# Side-chain changes in a minibinder for a GNAT family acetyltransferase

The starting design was an 82-residue minibinder directed at a GNAT family acetyltransferase from Gammaproteobacteria. All structures and binding effects described here came from computer prediction, with none measured in the laboratory.

Target sequence: MEYRLARENELEALAVLFHEYRSTSISLDNLASLSDSEAWLKARFKHQDAVFILALEETKIVGFITLYQGFSSVSLEKYWILNDLYVRVSVRGKGCAKELMVFAHAYAVETGAKGIELETGEHNLIAQSLYDGLGYVENSHYKHYFWHAKENEDEED

Starting binder sequence: RERRTRREREEERERRIAAALERLLAFFLRLVSNELRASASGEGRRGGGGFTLADLLSYLRIFASFVPNIFEREEREAEAEQ

The two are predicted to dock like this:
Amino acid sequence: MEYRLARENELEALAVLFHEYRSTSISLDNLASLSDSEAWLKARFKHQDAVFILALEETKIVGFITLYQGFSSVSLEKYWILNDLYVRVSVRGKGCAKELMVFAHAYAVETGAKGIELETGEHNLIAQSLYDGLGYVENSHYKHYFWHAKENEDEED
Amino acid sequence: RERRTRREREEERERRIAAALERLLAFFLRLVSNELRASASGEGRRGGGGFTLADLLSYLRIFASFVPNIFEREEREAEAEQ
């Protein structure tokens, strides 16, 4: 298993796995097209909004991590937000997710970041166990709020 | 306008690469140390034995996989300084 940062010419191949990941996280009725997934990845890469870490079995992309930049105004430090972690079902149980995370941790250290922040579902015990085993500490001291700017576009008369 | 020579810029880049490799090595040594302590305390891996040779080889592969990123980043930054 090889691990590396994604290159621009790999985004088309990554889009296939990224699209698969999206299908496991939302209703199929709301799933955007594969070409929409590819366009999203290219935009994030072009604007340097995200960093993508790949896991490859031979030449096939079988897993990935998405990192977004975060910034702490109080500590004046960068951190990384681990937004996505996905491993293809056919290679699960081989430690690929843990190794992807170790690569992401090395990237955080090397880029001088203070750490990595992530969220997982309250009932996602598998992911929680992975993060606990890697030394993540739960932070329950904050409430999270969301304001909808586009509610009217999703409602029809 | 700066008058640094080509040799001075190359030496500075070499020092940055060495420092990055040292930080990366320190991270991986700490990672292995934590795994060994977890094995000694019995808090380590799920239902398995302690830290194994296979685990160590996996971490070495990840370390080796990361090294090119350091050189590629420093080459990109050197080009931006031009």

Two binder helices lay against a target helix. From the first, Leu24, Phe27, Phe28 and Leu31 covered a patch formed by the target's Val102, His105, Ala106 and Val109. From the second, Tyr59 met Val102, Ile62 met Tyr3 and Phe103, and Phe66 met Phe103, Ala106, Tyr107 and Glu110. Around the edge, the binder's Glu35, Ser58 and Arg73 made polar contacts with the target's Lys98, Glu99 and Glu110, respectively.

Each variant was built on and compared with the template, the best design up to that point. All mutations were in the binder.

## Variant 1: Leu31 and Arg61

The binder was modified by changing leucine 31 to tyrosine and arginine 61 to tyrosine, and its predicted affinity fell. Leu31 had packed on the target's Val102, while Arg61 had only grazed Met1. The variant could not be placed reliably on the target, so neither tyrosine could be singled out, and the template was kept.

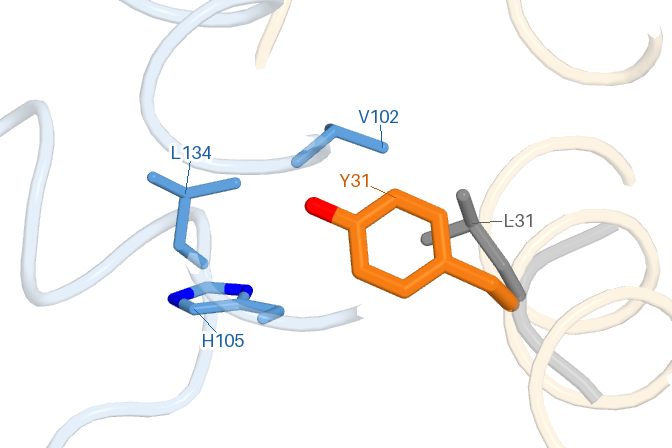
Leucine 31 to tyrosine beside target Val102, His105 and Leu134, with the old side chain gray, the new one orange and target residues blue. Each close-up shows one of several predicted models, with close polar atoms joined by dashes; only those that persist from model to model count as bonds in the text.

## Variant 2: Arg23

According to the model, arginine 23 to lysine appeared neutral for binding. In the first helix, Arg23 had brushed the target's Val109 and Glu110; lysine packed on Val109. Both side chains are long and positively charged, which probably made them interchangeable here. The template retained arginine.

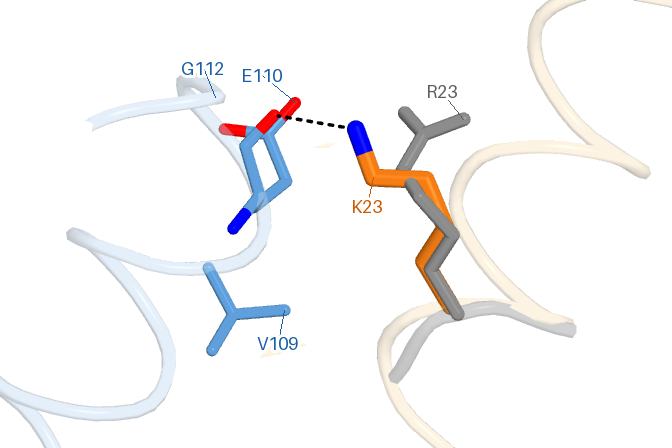
Arginine 23 to lysine, with target Val109, Glu110 and Gly112.

## Variant 3: Glu35

For the glutamate 35 to arginine variant, predicted affinity held steady. A salt bridge with the target's Lys98 gave way to neighboring positive charges. Elsewhere, binder Glu72 gained a salt bridge with Arg7, and binder Arg73 lost its hydrogen bond to the Glu110 backbone. The Lys98 pairing thus seemed dispensable, although the mutation was not adopted.

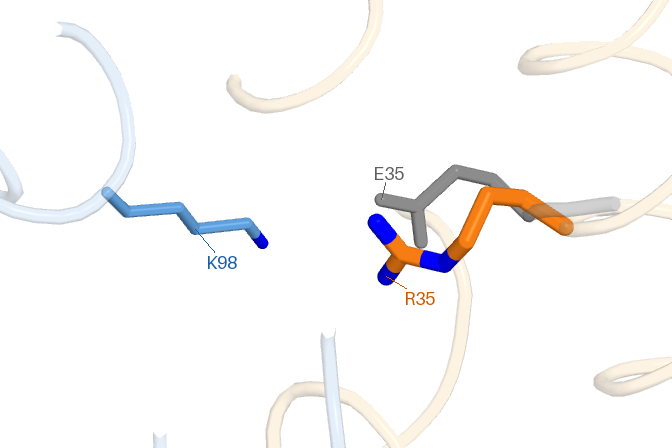
Glutamate 35 to arginine, with target Lys98.

## Variant 4: Arg23 and Leu24

With arginine 23 to lysine and leucine 24 to glutamate, the modelled grip on the target loosened greatly. No dependable binding arrangement emerged, and the variant was discarded. Because the lysine had been harmless alone, the glutamate was the likely cause. It put a charge where Leu24 had covered the target's nonpolar Ala106, close to the similarly charged Glu110.

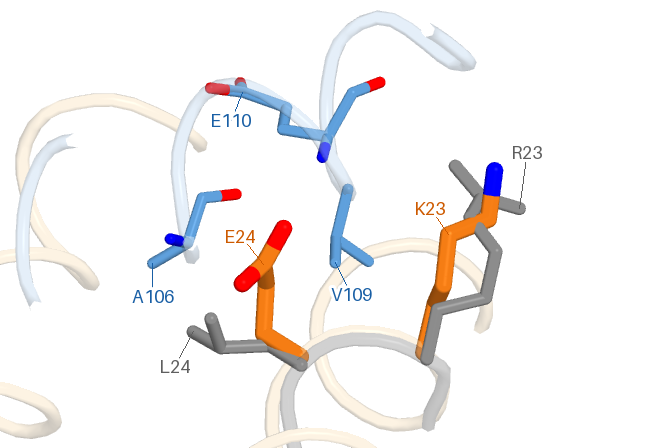
Leucine 24 to glutamate and arginine 23 to lysine, with target Ala106, Val109 and Glu110.

## Variant 5: Ile70

Changing isoleucine 70 to leucine left the binder's predicted affinity about level. Both isomers packed on the target's Glu110 from the second helix, and binder Leu24 now reached that residue too. The position apparently accepted either branching pattern, and the template stayed as it was.

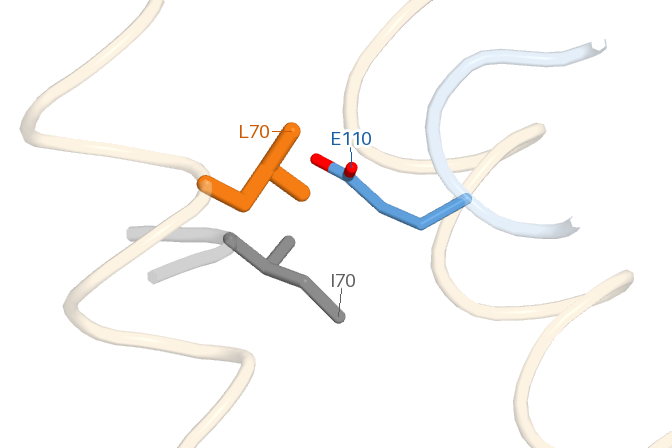
Isoleucine 70 to leucine, with target Glu110.

## Variant 6: Ala20 and Ile62

In the prediction, alanine 20 to tyrosine together with isoleucine 62 to asparagine appeared to compromise binding severely. Ala20 had scarcely reached the target's Glu110, whereas Ile62 had packed against Tyr3 and Phe103. A polar amide would be a poor partner for those rings, but the variant's placement was uncertain and the bulky tyrosine may also have contributed. Neither mutation was kept.

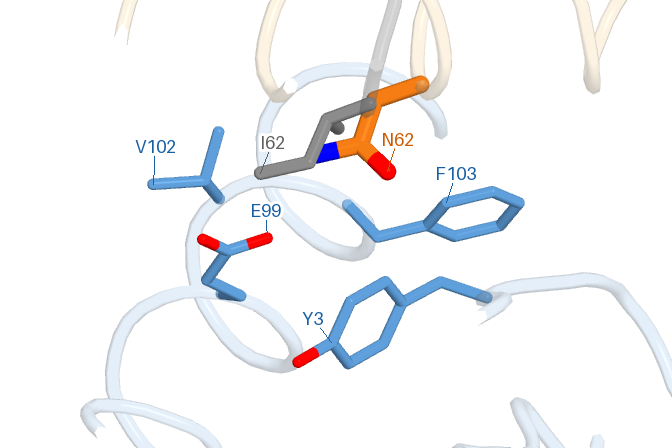
Isoleucine 62 to asparagine, with target Tyr3, Glu99, Val102 and Phe103.

## Variant 7: Leu31 and Phe66

For the variant combining leucine 31 to arginine with phenylalanine 66 to lysine, computed affinity declined sharply. Leu31 had covered the target's Val102, and Phe66 had lain against Phe103, Ala106, Tyr107 and Glu110. No credible complex was found, plausibly because burying charges on this largely nonpolar surface means stripping away their water. The two effects could not be separated, and both mutations were dropped.

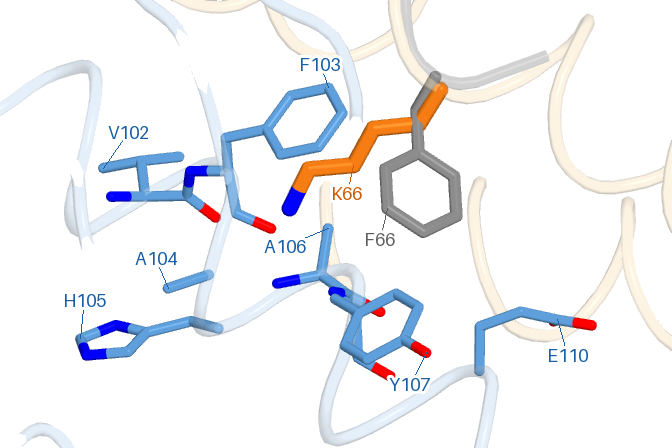
Phenylalanine 66 to lysine, laid onto the template's pose, with target residues including Phe103, Ala106, Tyr107 and Glu110.

## Variant 8: Ile62

The predicted grip of the isoleucine 62 to glutamate variant loosened drastically. This single change was enough to leave the binder without a well-defined position. A carboxylate probably could not replace hydrocarbon against the target's Tyr3 and Phe103, particularly with the acidic Glu99 nearby. Isoleucine remained in the template.

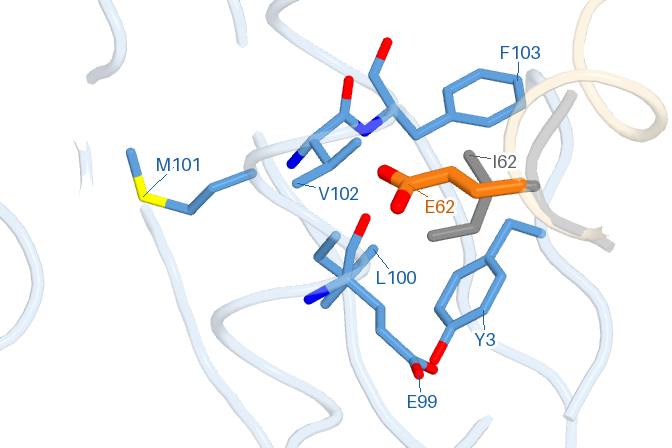
Isoleucine 62 to glutamate, laid onto the template's pose, with target residues including Tyr3, Glu99, Val102 and Phe103.

## Variant 9: Leu24

When leucine 24 was changed to arginine, predicted affinity fell steeply. The packing on the target's Ala106 gave way to an unreliable complex, and the variant was set aside. Taken with variant 4, this suggested that the position needed nonpolar character and tolerated neither sign of charge.

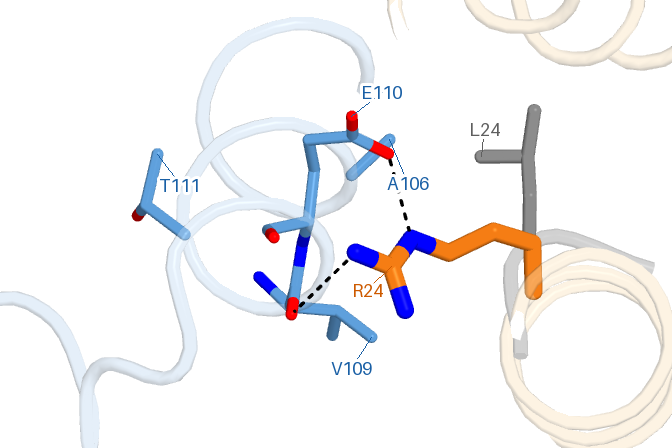
Leucine 24 to arginine, with target Ala106, Val109, Glu110 and Thr111.

## Variant 10: Arg46

By the model's estimate, arginine 46 to asparagine appeared to boost binding. The position lay in a glycine-rich binder loop, and neither side chain made a lasting contact with the target, so the contacts did not explain the gain. This variant became the template.

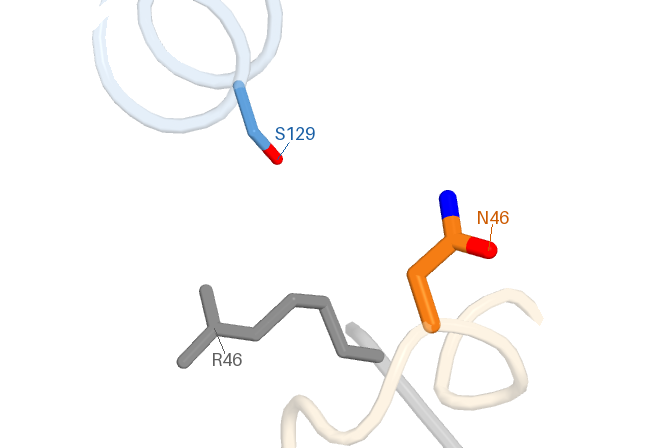
Arginine 46 to asparagine, with target Ser129.

## Variant 11: Ile62

For the isoleucine 62 to methionine variant, predicted affinity improved. Methionine kept the packing on the target's Tyr3 and Phe103 and extended it to Val102. Its flexible, nonpolar chain probably fitted this hollow better while avoiding the polarity of asparagine or glutamate. Binder Leu24 also gained contact with Glu110, although Ser58 and Arg73 lost their hydrogen bonds to Glu99 and the Glu110 backbone, respectively. Met62 was carried forward.

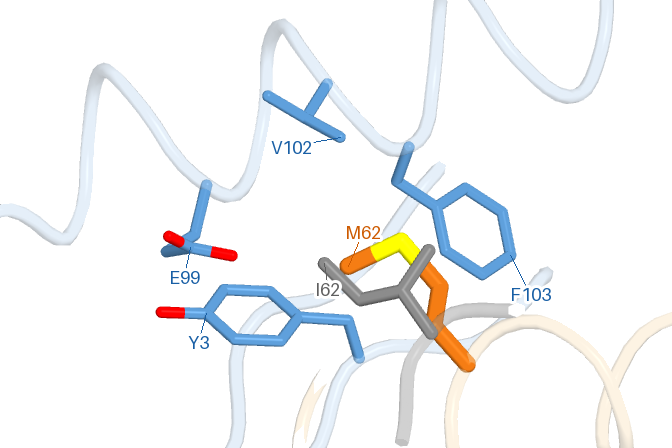
Isoleucine 62 to methionine, with target Tyr3, Glu99, Val102 and Phe103.

## Variant 12: Phe66

The modelled grip of the phenylalanine 66 to arginine variant weakened greatly. Although arginine could in principle pair with the target's Glu110, no convincing complex formed. Covering Phe103, Ala106 and Tyr107 with a nonpolar group seemed to matter more, a reading consistent with variant 7. The template was unchanged.

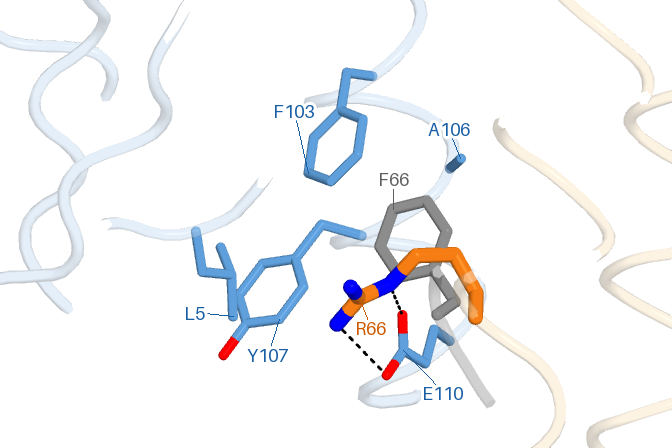
Phenylalanine 66 to arginine, with target Leu5, Phe103, Ala106, Tyr107 and Glu110.

## Variant 13: Arg23

The binder was altered from arginine 23 to leucine, and its expected affinity fell. In the current template, Arg23 packed on the target's Val109 and hydrogen-bonded to the backbone of Val109 and Glu110, at the end of the helix. Leucine only skimmed Val109, presumably lacking the reach and polar tip that arginine and lysine share.

Binder Asn69 also lost its packing on Leu5, and new contacts from Ser58 and Met62 to the target's Glu99 did not compensate. Arg23 was retained.

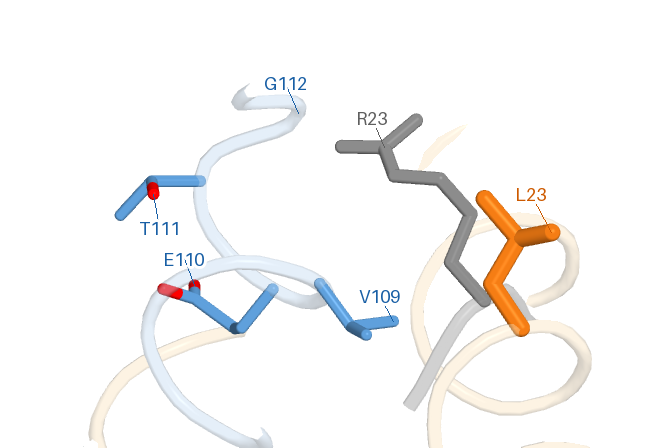
Arginine 23 to leucine, with target Val109, Glu110, Thr111 and Gly112.

## Variant 14: Ser65 and Phe66

According to the prediction, serine 65 to alanine with phenylalanine 66 to leucine appeared to strengthen binding. Ser65 had hardly met the target's Tyr3 and Phe103, whereas alanine packed on Phe103. Leu66 still covered Phe103, Ala106 and Tyr107 but no longer packed on Glu110, which gained a hydrogen bond from binder Asn69. Binder Ser58 and Met62 engaged Glu99, while the Glu35 salt bridge to Lys98 was lost.

Both new residues are nonpolar and favor helices, which may have suited this surface, but neither was tested alone. The pair entered the template.

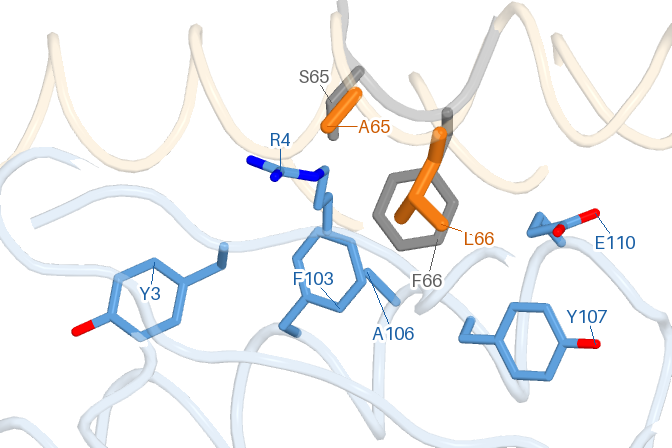
Phenylalanine 66 to leucine and serine 65 to alanine, with target residues including Tyr3, Phe103, Ala106, Tyr107 and Glu110.

## Variant 15: Gly50

For the glycine 50 to proline variant, computed affinity was essentially unchanged. Neither residue in this binder loop held a contact with the target, although Arg73 gained packing on the target's Thr111. Restricting the backbone here brought no evident benefit, and glycine was kept.

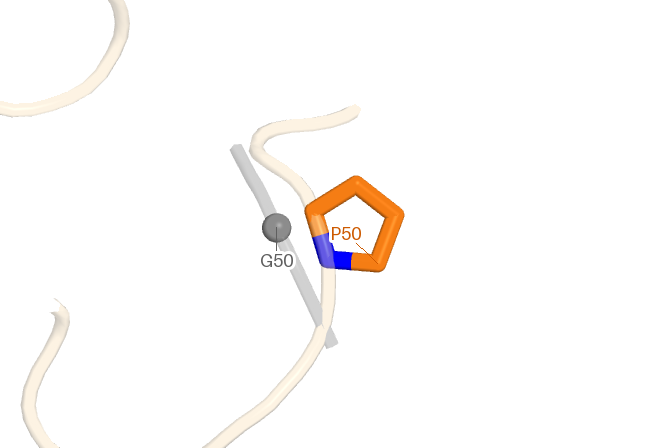
Glycine 50 to proline, with no target residue close enough to be drawn.

## Variant 16: Leu31

The predicted grip of the leucine 31 to phenylalanine variant neither tightened nor loosened. Leu31 now made only glancing contact with the target's Val102, whereas phenylalanine packed on it, and binder Phe63 reached Val102 and Ala106. However, binder Phe28 left Ala106, Ser58 lost its hydrogen bond to Glu99, and Asp55 moved away from that like-charged residue.

The ring seemed to redistribute contacts without net gain and was not adopted. Its tolerance suggested that bulk alone did not explain variant 1.

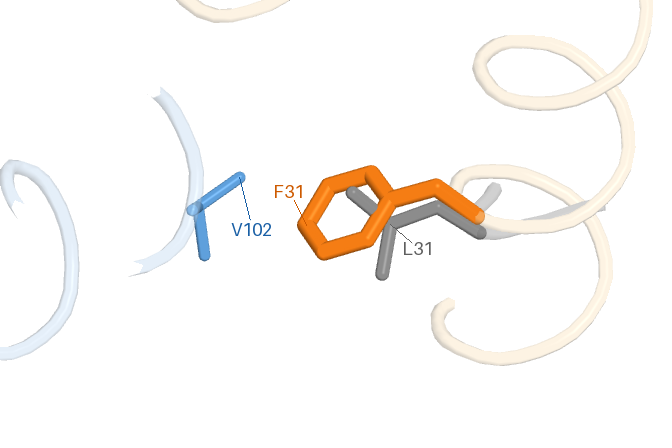
Leucine 31 to phenylalanine, with target Val102.

## Variant 17: Arg4

With arginine 4 changed to leucine, the binder's predicted affinity held steady. This position near the start of the first helix made no persistent target contact with either side chain, which probably explained the indifference. The template kept arginine.

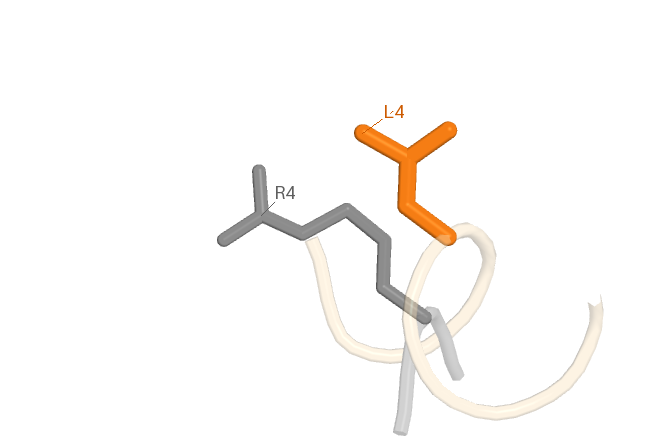
Arginine 4 to leucine, with no target residue near enough to be shown.

## Variant 18: Ser58 and Pro68

In the model, serine 58 to arginine with proline 68 to glutamate appeared neutral for binding. Arg58 replaced a hydrogen bond to the target's Glu99 with packing and a salt bridge. Glu68 paired with the target's Arg7, where proline had made no stable contact, but binder Met62 lost its packing on Val102. Exposed salt bridges compete with water, and any gain may have been offset by the lost packing. Neither mutation was adopted.

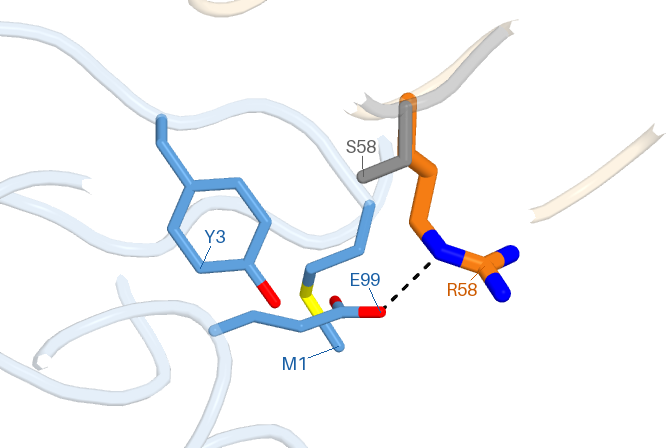
Serine 58 to arginine, with target Met1, Tyr3 and Glu99.

## The final design

The best design was variant 14, which carried arginine 46 to asparagine, isoleucine 62 to methionine, serine 65 to alanine and phenylalanine 66 to leucine. It was predicted to bind far better than the starting design, and its interface was modelled with confidence.

Final binder sequence: RERRTRREREEERERRIAAALERLLAFFLRLVSNELRASASGEGRNGGGGFTLADLLSYLRMFAALVPNIFEREEREAEAEQ

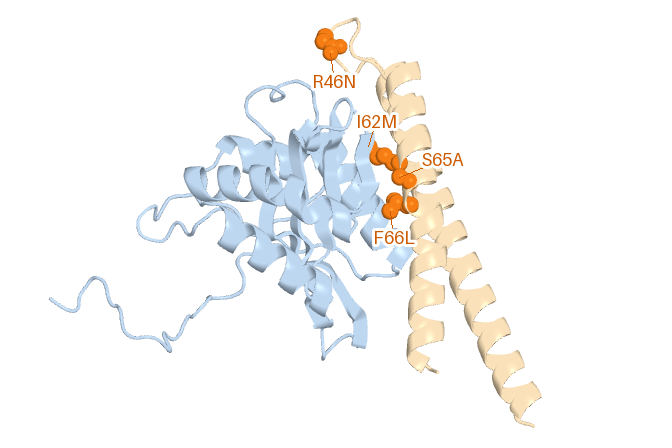
The final complex, with the target pale blue, the binder pale orange and side chains that differ from the start as orange spheres.

## What this target wants from a binder

The predictions favored nonpolar coverage of the target's Tyr3, Val102, Phe103, Ala106 and Tyr107. The clearest anchors were binder positions 24, 62 and 66: leucine over Ala106, methionine between Tyr3, Val102 and Phe103, and leucine at 66, paired with alanine at 65, against Phe103. Binder Phe27, Phe28 and Tyr59 completed this surface but were never varied.

At the rim, the predictions favored a long, basic side chain at binder position 23, beside the target's Val109 and Glu110. They also preferred asparagine to arginine at loop position 46, for reasons that remained unclear. Making or breaking salt bridges with the target's Lys98, Glu99 or Arg7 brought little net change in the variants tried.

The main thing to avoid was charge at binder positions 24, 62 and 66, where every charged replacement came with a large predicted loss. Asparagine at 62 was also suspect, and leucine at 23 was disfavored.